The target is a DUF427 domain-containing protein from Pseudomonas knackmussii, and the sequence used may cover just one domain of it.

Target sequence: MNTPAHEHPIQIKTHSGRVDVHYDGELIASTQDALVLQEANYPPVFYIPERDTRPGYFVRSPHHTFCPFKGEASYYNLVHEGRVSENAAWTYEAPKASVAMIRGHIAFYPEQVRIHAED

Starting minibinder, 73 residues: QNRRLREELREIFQDLFRRFDEMIEEMYEELERLAASGGDEHEIRRLAYQIEMLEQFFYELAEFFAKNFYPYP

Folding the sequences together gives this model.
């Protein structure tokens, strides 16, 4: 009863292959364990395990948003050599039960980074 | 103008959704306490119905927001 059956579907699948994320020409994440989240009619989103990111490029932001289906999102700014991209990445530290798999993962706005995914 | 109004409504709806989510969670916790303590059967049924009605309204509103404003992250 927590989610209407047919109105906002969310599916999460593991991605087979390496996923690399570059910011300002720097490799900031590389993983073989990415998740792909497909939500309603939105474009798919890669979720990268936090352990596979390079923490020196990520700075906590005070910004938060709330998704009724996924929970509260916390944000990071991406930084490199004086460049700052505000709220360019997000994470759900306590995701709702239906999407619990994304806990401990970070996602990125595609216009802020370059994402390369192998098959 | 329309952009500023949509941004203000987005912030209002996000705050409203957070508040509804917290209220529904608290109501589930109360229902669990009543059931575990052998509480009044009519109170348990009434609270369960209230939760169901609030959840339906909550998710209908959340879907409306998703269709008419920017996507959730």

The site centres on target F66, P68 and F69, a nonpolar patch bordered by charged residues such as E7, E72 and K96. Binder helix 1 lies against target F66, helix 2 covers target P68 and F69, and the binder's C-terminal loop reaches target Y42, W90 and Y92. All structures and outcomes here are computed predictions, not laboratory measurements. Each trial makes replacements in the parent, the best design so far.

Trial 1 makes E55->H and Y59->L, and the modelled interaction is essentially unchanged. Binder E55 only grazes the target's N-terminus, and histidine finds no lasting partner. Leucine at 59 keeps the contact with target F69 but drops N2, while binder E63 and Y72 lose some contacts. The starting design remains the parent.

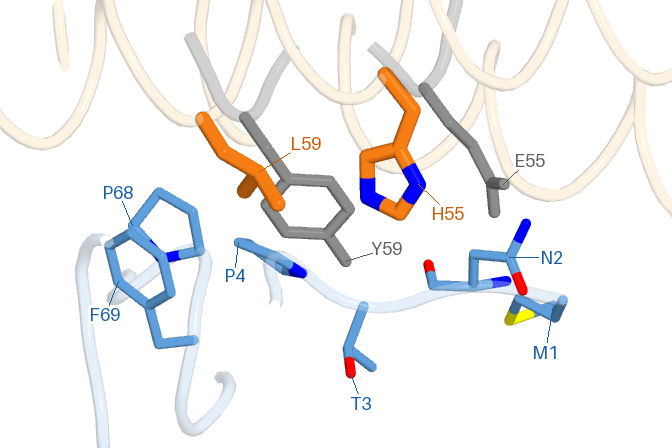
Y59->L and E55->H near target M1, N2 and F69, with old side chains gray, new ones orange and target residues blue. Throughout, dashed lines are the polar contacts of just the one model drawn; only those that persist from model to model count as bonds in the text.

Trial 2 makes F58->Y and P71->H. The modelled interaction gets stronger, and both replacements carry forward. Binder position 58 still rests on target P68, and 71 on target Y42. Both new side chains add hydrogen-bonding capacity, but the unchanged contacts do not explain the gain.

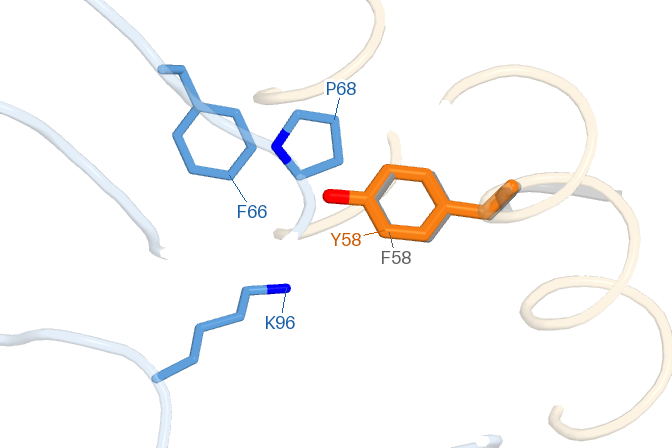
F58->Y beside target F66, P68 and K96.

With D21->V and A66->S in trial 3, the modelled interaction gets weaker. Valine still touches target F66 but cannot form the aspartate's salt bridge to target K96. Serine hydrogen-bonds to target Y42, which alanine hardly reaches. Leaving the lysine without its polar partner may cost more than the new bond returns. The parent stays.

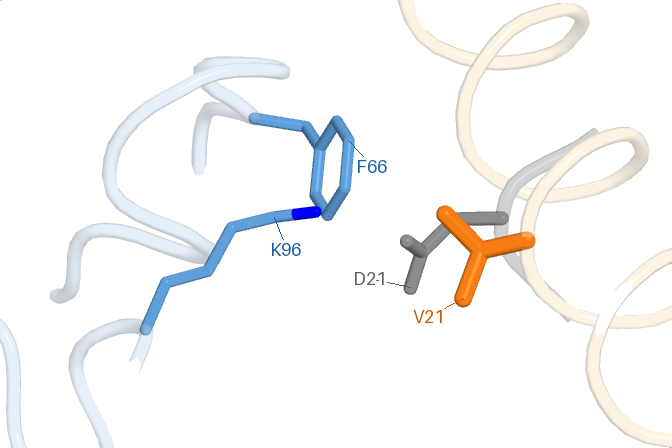
D21->V beside target F66 and K96.

Trial 4, R18->L with E63->M, weakens the modelled interaction and is set aside. Leucine stays on target F66 but loses the salt bridge to target E72. Methionine extends the contact at 63 from target E7 to P4, H8 and F69, while binder Y72 loses its hold on target H8 and Y42. Either loss could outweigh the added packing.

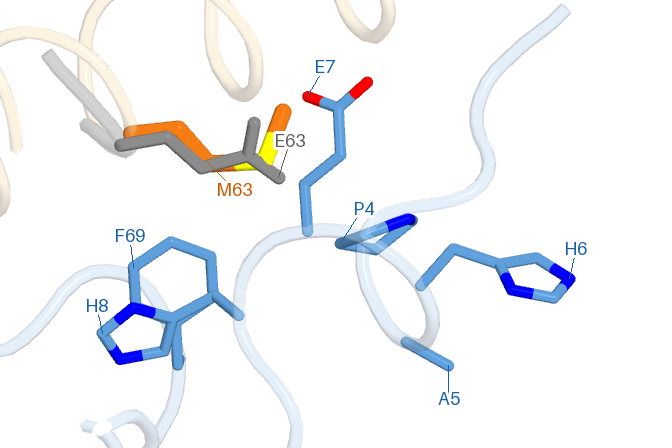
E63->M among target P4, E7, H8 and F69.

Trial 5 brings Y72->R and P73->A, and the modelled interaction gets stronger. Binder position 72 leaves target H8, Y42 and the C67 to F69 stretch. The arginine instead lies against target Y109, with a backbone hydrogen bond to it, and forms a salt bridge with target E111. Alanine preserves proline's backbone hydrogen bonds to target K70 and Y92 and its contact with W90. The new charge pair is a plausible source of the gain, though neither replacement is tested alone. This becomes the parent.

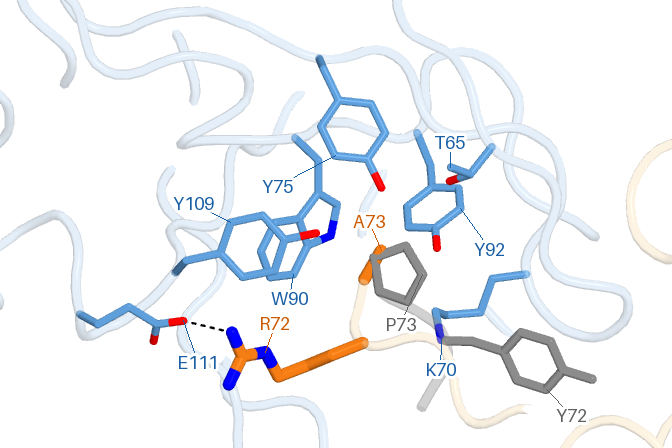
P73->A and Y72->R with target K70, W90, Y92, Y109 and E111.

In trial 6, Y28->I and E63->T leave the modelled interaction about level. Binder position 28 has little to do with the target before or after. Threonine gives up glutamate's hydrogen bond to the backbone of target E7, but also removes a negative charge close to that acidic residue, so the effects may cancel. The parent is kept.

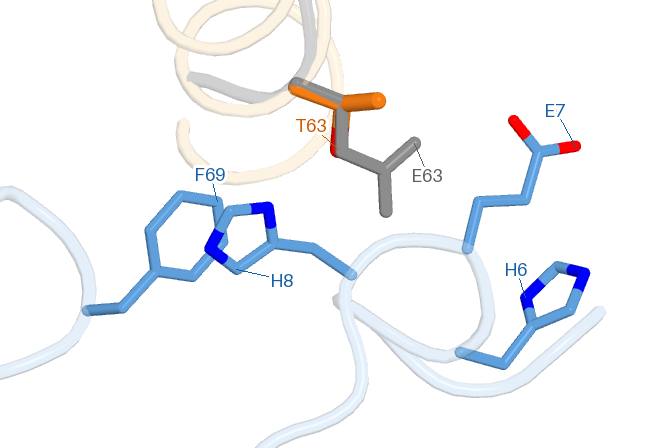
E63->T near target H6, E7, H8 and F69.

Trial 7 pairs A62->Y with E63->A, and the modelled interaction gets much weaker. Binder A62 sits against target P68 and F69. Tyrosine reaches target C67 as well, but the binder shifts and its F17 comes off target P68. Alanine at 63 holds no contact. Since shortening 63 is tolerated in trial 6, crowding at 62 is the likelier cause. Neither replacement is retained.

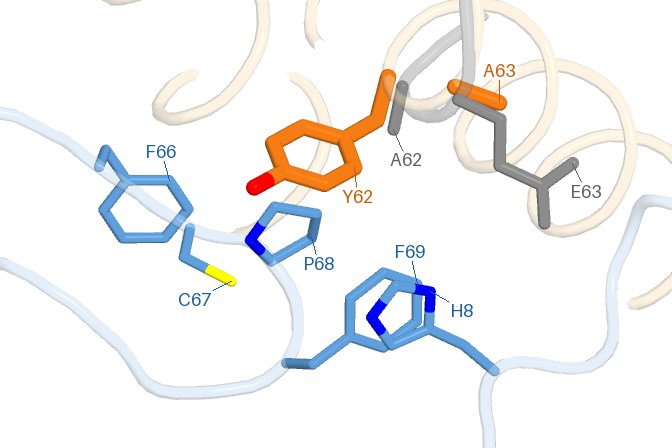
A62->Y and E63->A near target C67, P68 and F69, with the old binder laid onto the new pose.

Trial 8 makes Y59->D and A62->Q. The modelled interaction is far weaker, and the parent stands. In the parent, Y59 touches target H6 and F69, and A62 meets target P68 and F69. The variant cannot be placed reliably, so its contacts are unknown. A charge and a longer polar side chain may both suit this nonpolar patch poorly.

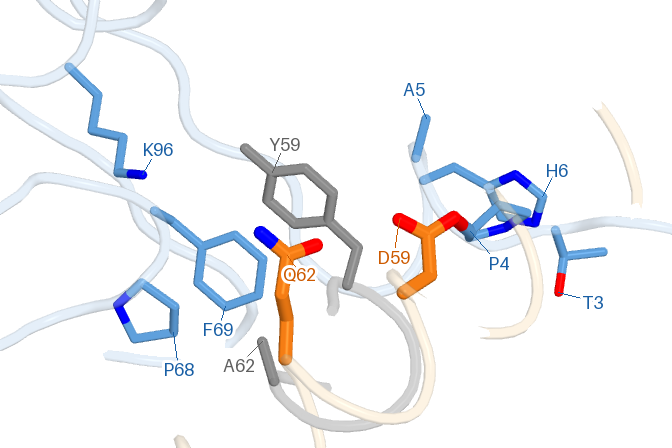
A62->Q and Y59->D with target H6, P68 and F69.

E52->D and Y58->R, in trial 9, make the modelled interaction much weaker. Aspartate loses a contact with target M1. Arginine keeps tyrosine's hydrogen bond to the backbone of target P68 but no longer packs against that proline, and it puts a positive charge beside target K96, tyrosine's hydrogen-bond partner. Repulsion and lost ring packing probably both contribute. The pair is dropped.

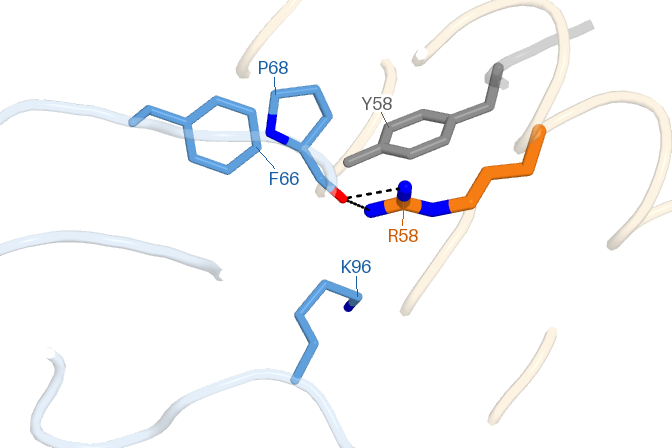
Y58->R beside target F66, P68 and K96.

Trial 10 tests E52->Q and Y59->V, with no appreciable change in the modelled interaction. Glutamine lets go of target M1, and valine trades target H6 and F69 for T3 and A5. Binder E63 gains contacts with target A5 and H6. The target's N-terminal segment seems to accept several arrangements. The parent stays.

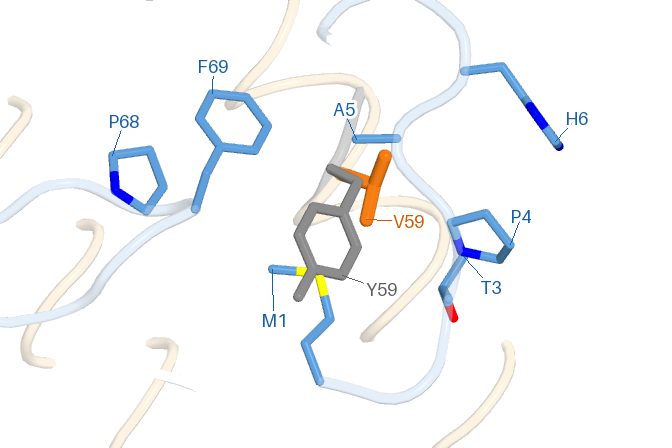
Y59->V near target T3, A5, H6 and F69.

After E52->L and E55->V in trial 11, the modelled interaction holds steady. Valine keeps glutamate's contact with target M1, whereas leucine does not. Binder Y70 and H71 gain hydrogen bonds to target E39 and Y109, and binder A66 loses its backbone bond to target Y42. These exchanges bring no net benefit, and neither replacement carries forward.

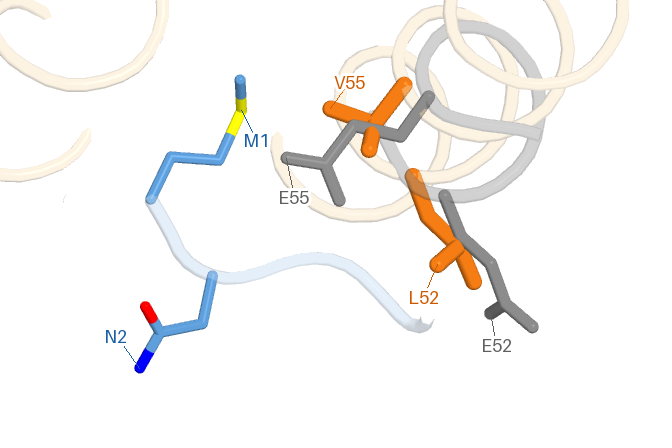
E55->V and E52->L beside target M1 and N2.

Trial 12 combines R18->L and R72->I, giving a weaker modelled interaction. Leucine remains on target F66, and isoleucine settles against target V45, W90 and Y109, but the salt bridges to target E72 and E111 are gone. Nonpolar contact apparently does not make up for charge pairing, although the cost cannot be divided between the positions. The parent keeps both arginines.

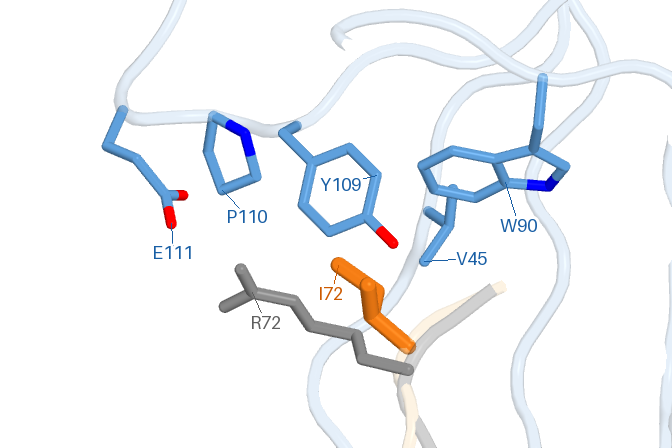
R72->I among target V45, W90, Y109 and E111.

Trial 13 makes Y58->M and A73->E, and the modelled interaction weakens sharply. Methionine leaves target P68 and K96 for M1. Glutamate keeps alanine's contacts, adds hydrogen bonds to target T65 and Y109, and touches target Y75, while binder H71 loses target T65 and Y75. The missing ring at 58, displacement of the histidine, or both could be responsible. The parent is unchanged.

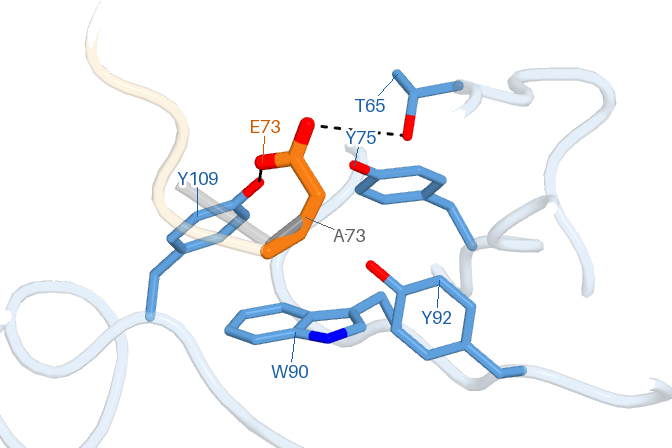
A73->E among target T65, Y75, W90, Y92 and Y109.

In trial 14, Y59->L and A73->L make the modelled interaction far weaker and are discarded. Leucine at 59 only brushes target F69. Leucine at 73 touches target T65 but loses W90 and the backbone hydrogen bonds to target K70 and Y92. Because Y59->L is tolerated in trial 1, albeit in an earlier parent, the dislodged binder terminus is the more probable explanation.

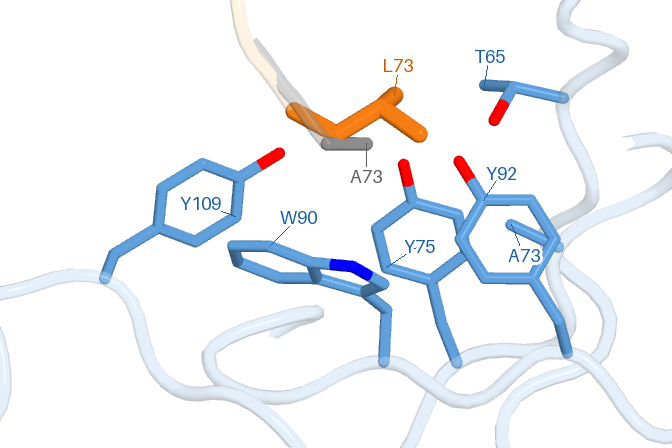
A73->L with target T65, Y75, W90 and Y92.

Trial 15 introduces I51->S and F65->R. The modelled interaction gets much weaker, and the parent is retained. Binder I51 scarcely reaches target M1, whereas binder F65 rests on target P68. No dependable pose emerges for the variant, so it is only an inference that exchanging a ring for a charge beside that proline does the damage.

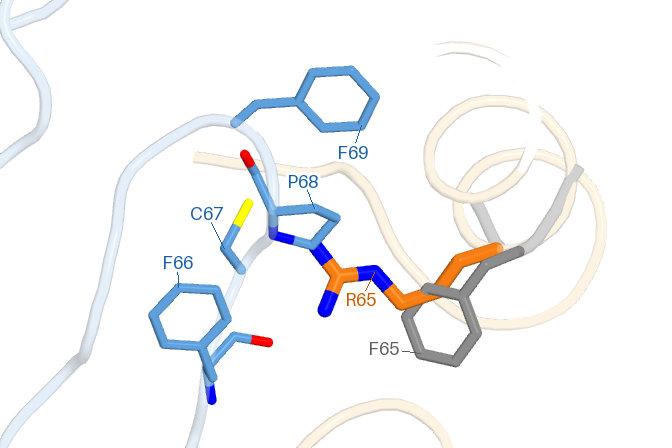
F65->R near target F66, P68 and F69, with the variant laid onto the parent's pose.

With D21->S and Y70->P in trial 16, the modelled interaction gets stronger, and the variant becomes the parent. Serine stays against target F66 and exchanges the salt bridge to target K96 for a hydrogen bond, which valine in trial 3 cannot offer. Proline keeps tyrosine's contact with target Y42 and may stiffen the binder's loop. Binder A66 and H71 gain packing on target F69 and C67 respectively, while binder Y58, E63 and A66 lose hydrogen bonds. The share due to each replacement is unresolved.

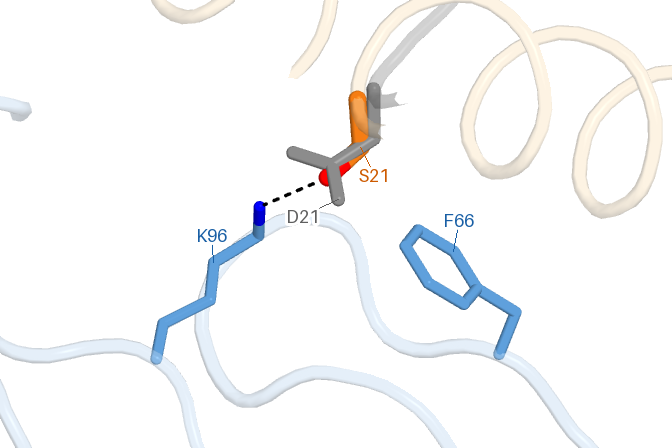
D21->S beside target F66 and K96.

Trial 17, R18->N with E63->W, leaves the modelled interaction much weaker. The short, neutral asparagine loses the salt bridge to target E72 and most of the contact with F66, and binder Q14 loses contacts nearby. Tryptophan touches target H6 in place of A5, E7 and F69. Both helices give up contacts, so either replacement may matter, and neither is kept.

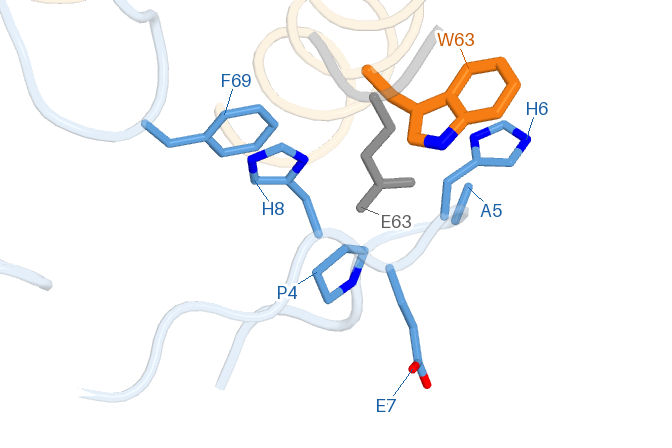
E63->W near target A5, H6, E7 and F69.

Trial 18 makes A62->L and R72->L, and the modelled interaction becomes far weaker. In the parent, A62 fits against target P68 and F69, and R72 pairs with target E111. The variant has no trustworthy placement, but extra bulk at 62 and a missing charge at 72 would agree with earlier trials. The parent stands.

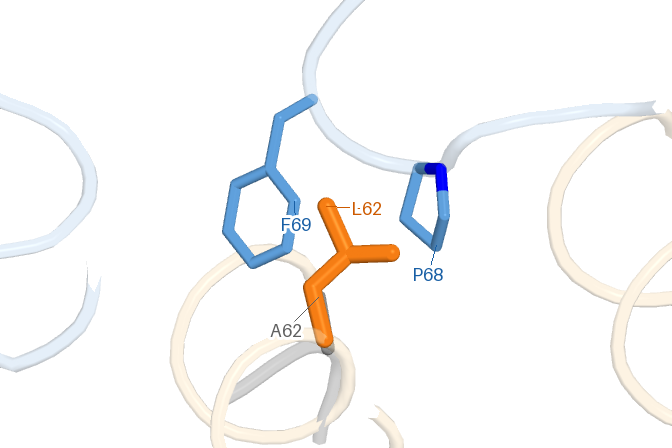
A62->L beside target P68 and F69, with the variant laid onto the parent's pose.

In trial 19, Q56->R and E63->D leave the modelled interaction much the same. Binder position 56 makes no persistent target contact with either side chain. Aspartate stays on target E7, hydrogen-bonds to its backbone, and touches H6 instead of A5 and F69. The exchange appears even, and the parent stays.

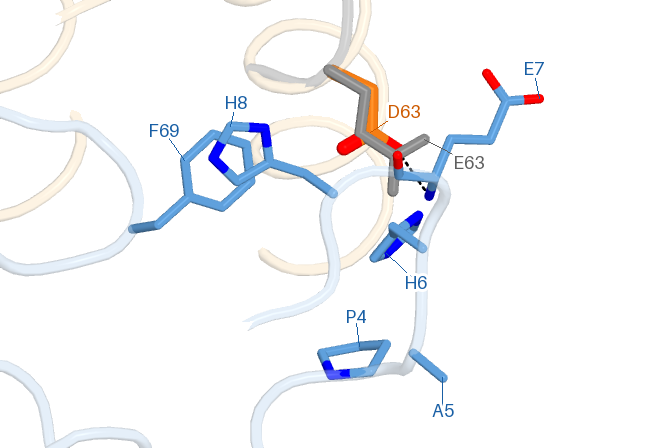
E63->D near target A5, H6, E7 and F69.

The best design overall comes from trial 16, with a modelled interaction far stronger than that of the start. It carries D21->S, F58->Y, Y70->P, P71->H, Y72->R and P73->A.

Final sequence: QNRRLREELREIFQDLFRRFSEMIEEMYEELERLAASGGDEHEIRRLAYQIEMLEQFYYELAEFFAKNFPHRA

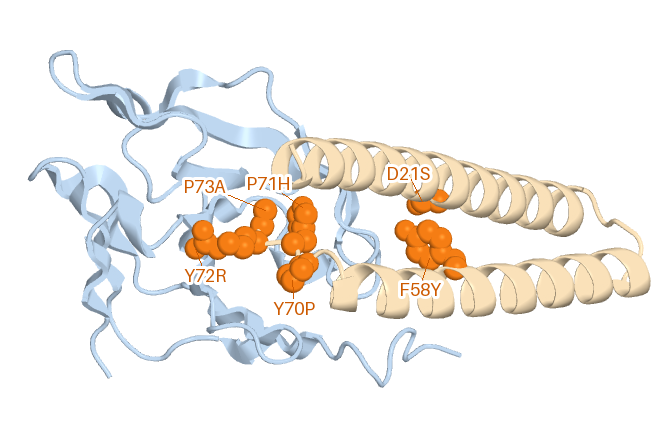
The whole final complex, with the target pale blue, the binder pale orange and side chains that differ from the start as orange spheres.

The predictions favor a binder that closely covers target F66, P68 and F69. Aromatic rings at binder 17, 58 and 65 surround the proline, with tyrosine at 58 also hydrogen-bonding to its backbone, and a small alanine at 62 appears to let helix 2 sit close. On helix 1, binder Q14 bonds to the backbone of target F66, arginine at 18 pairs with target E72, and a small polar residue at 21 engages target K96. In the binder's loop, the favored combination is proline at 70 on target Y42, histidine at 71 on target T65 and C67, arginine at 72 for target E111, and alanine at 73, backbone-bonded to target K70 and Y92.

The predictions disfavor larger side chains at binder 62 and 73, arginine in place of the rings at 58 and 65, and loss of the arginines at 18 and 72, though each of these lessons rests on paired replacements. Binder positions 28, 52, 55, 56, 59 and 63 each accept some change without predicted gain. Added contacts in these trials seem a poor trade when they come at the cost of the salt bridges or the packing around target P68.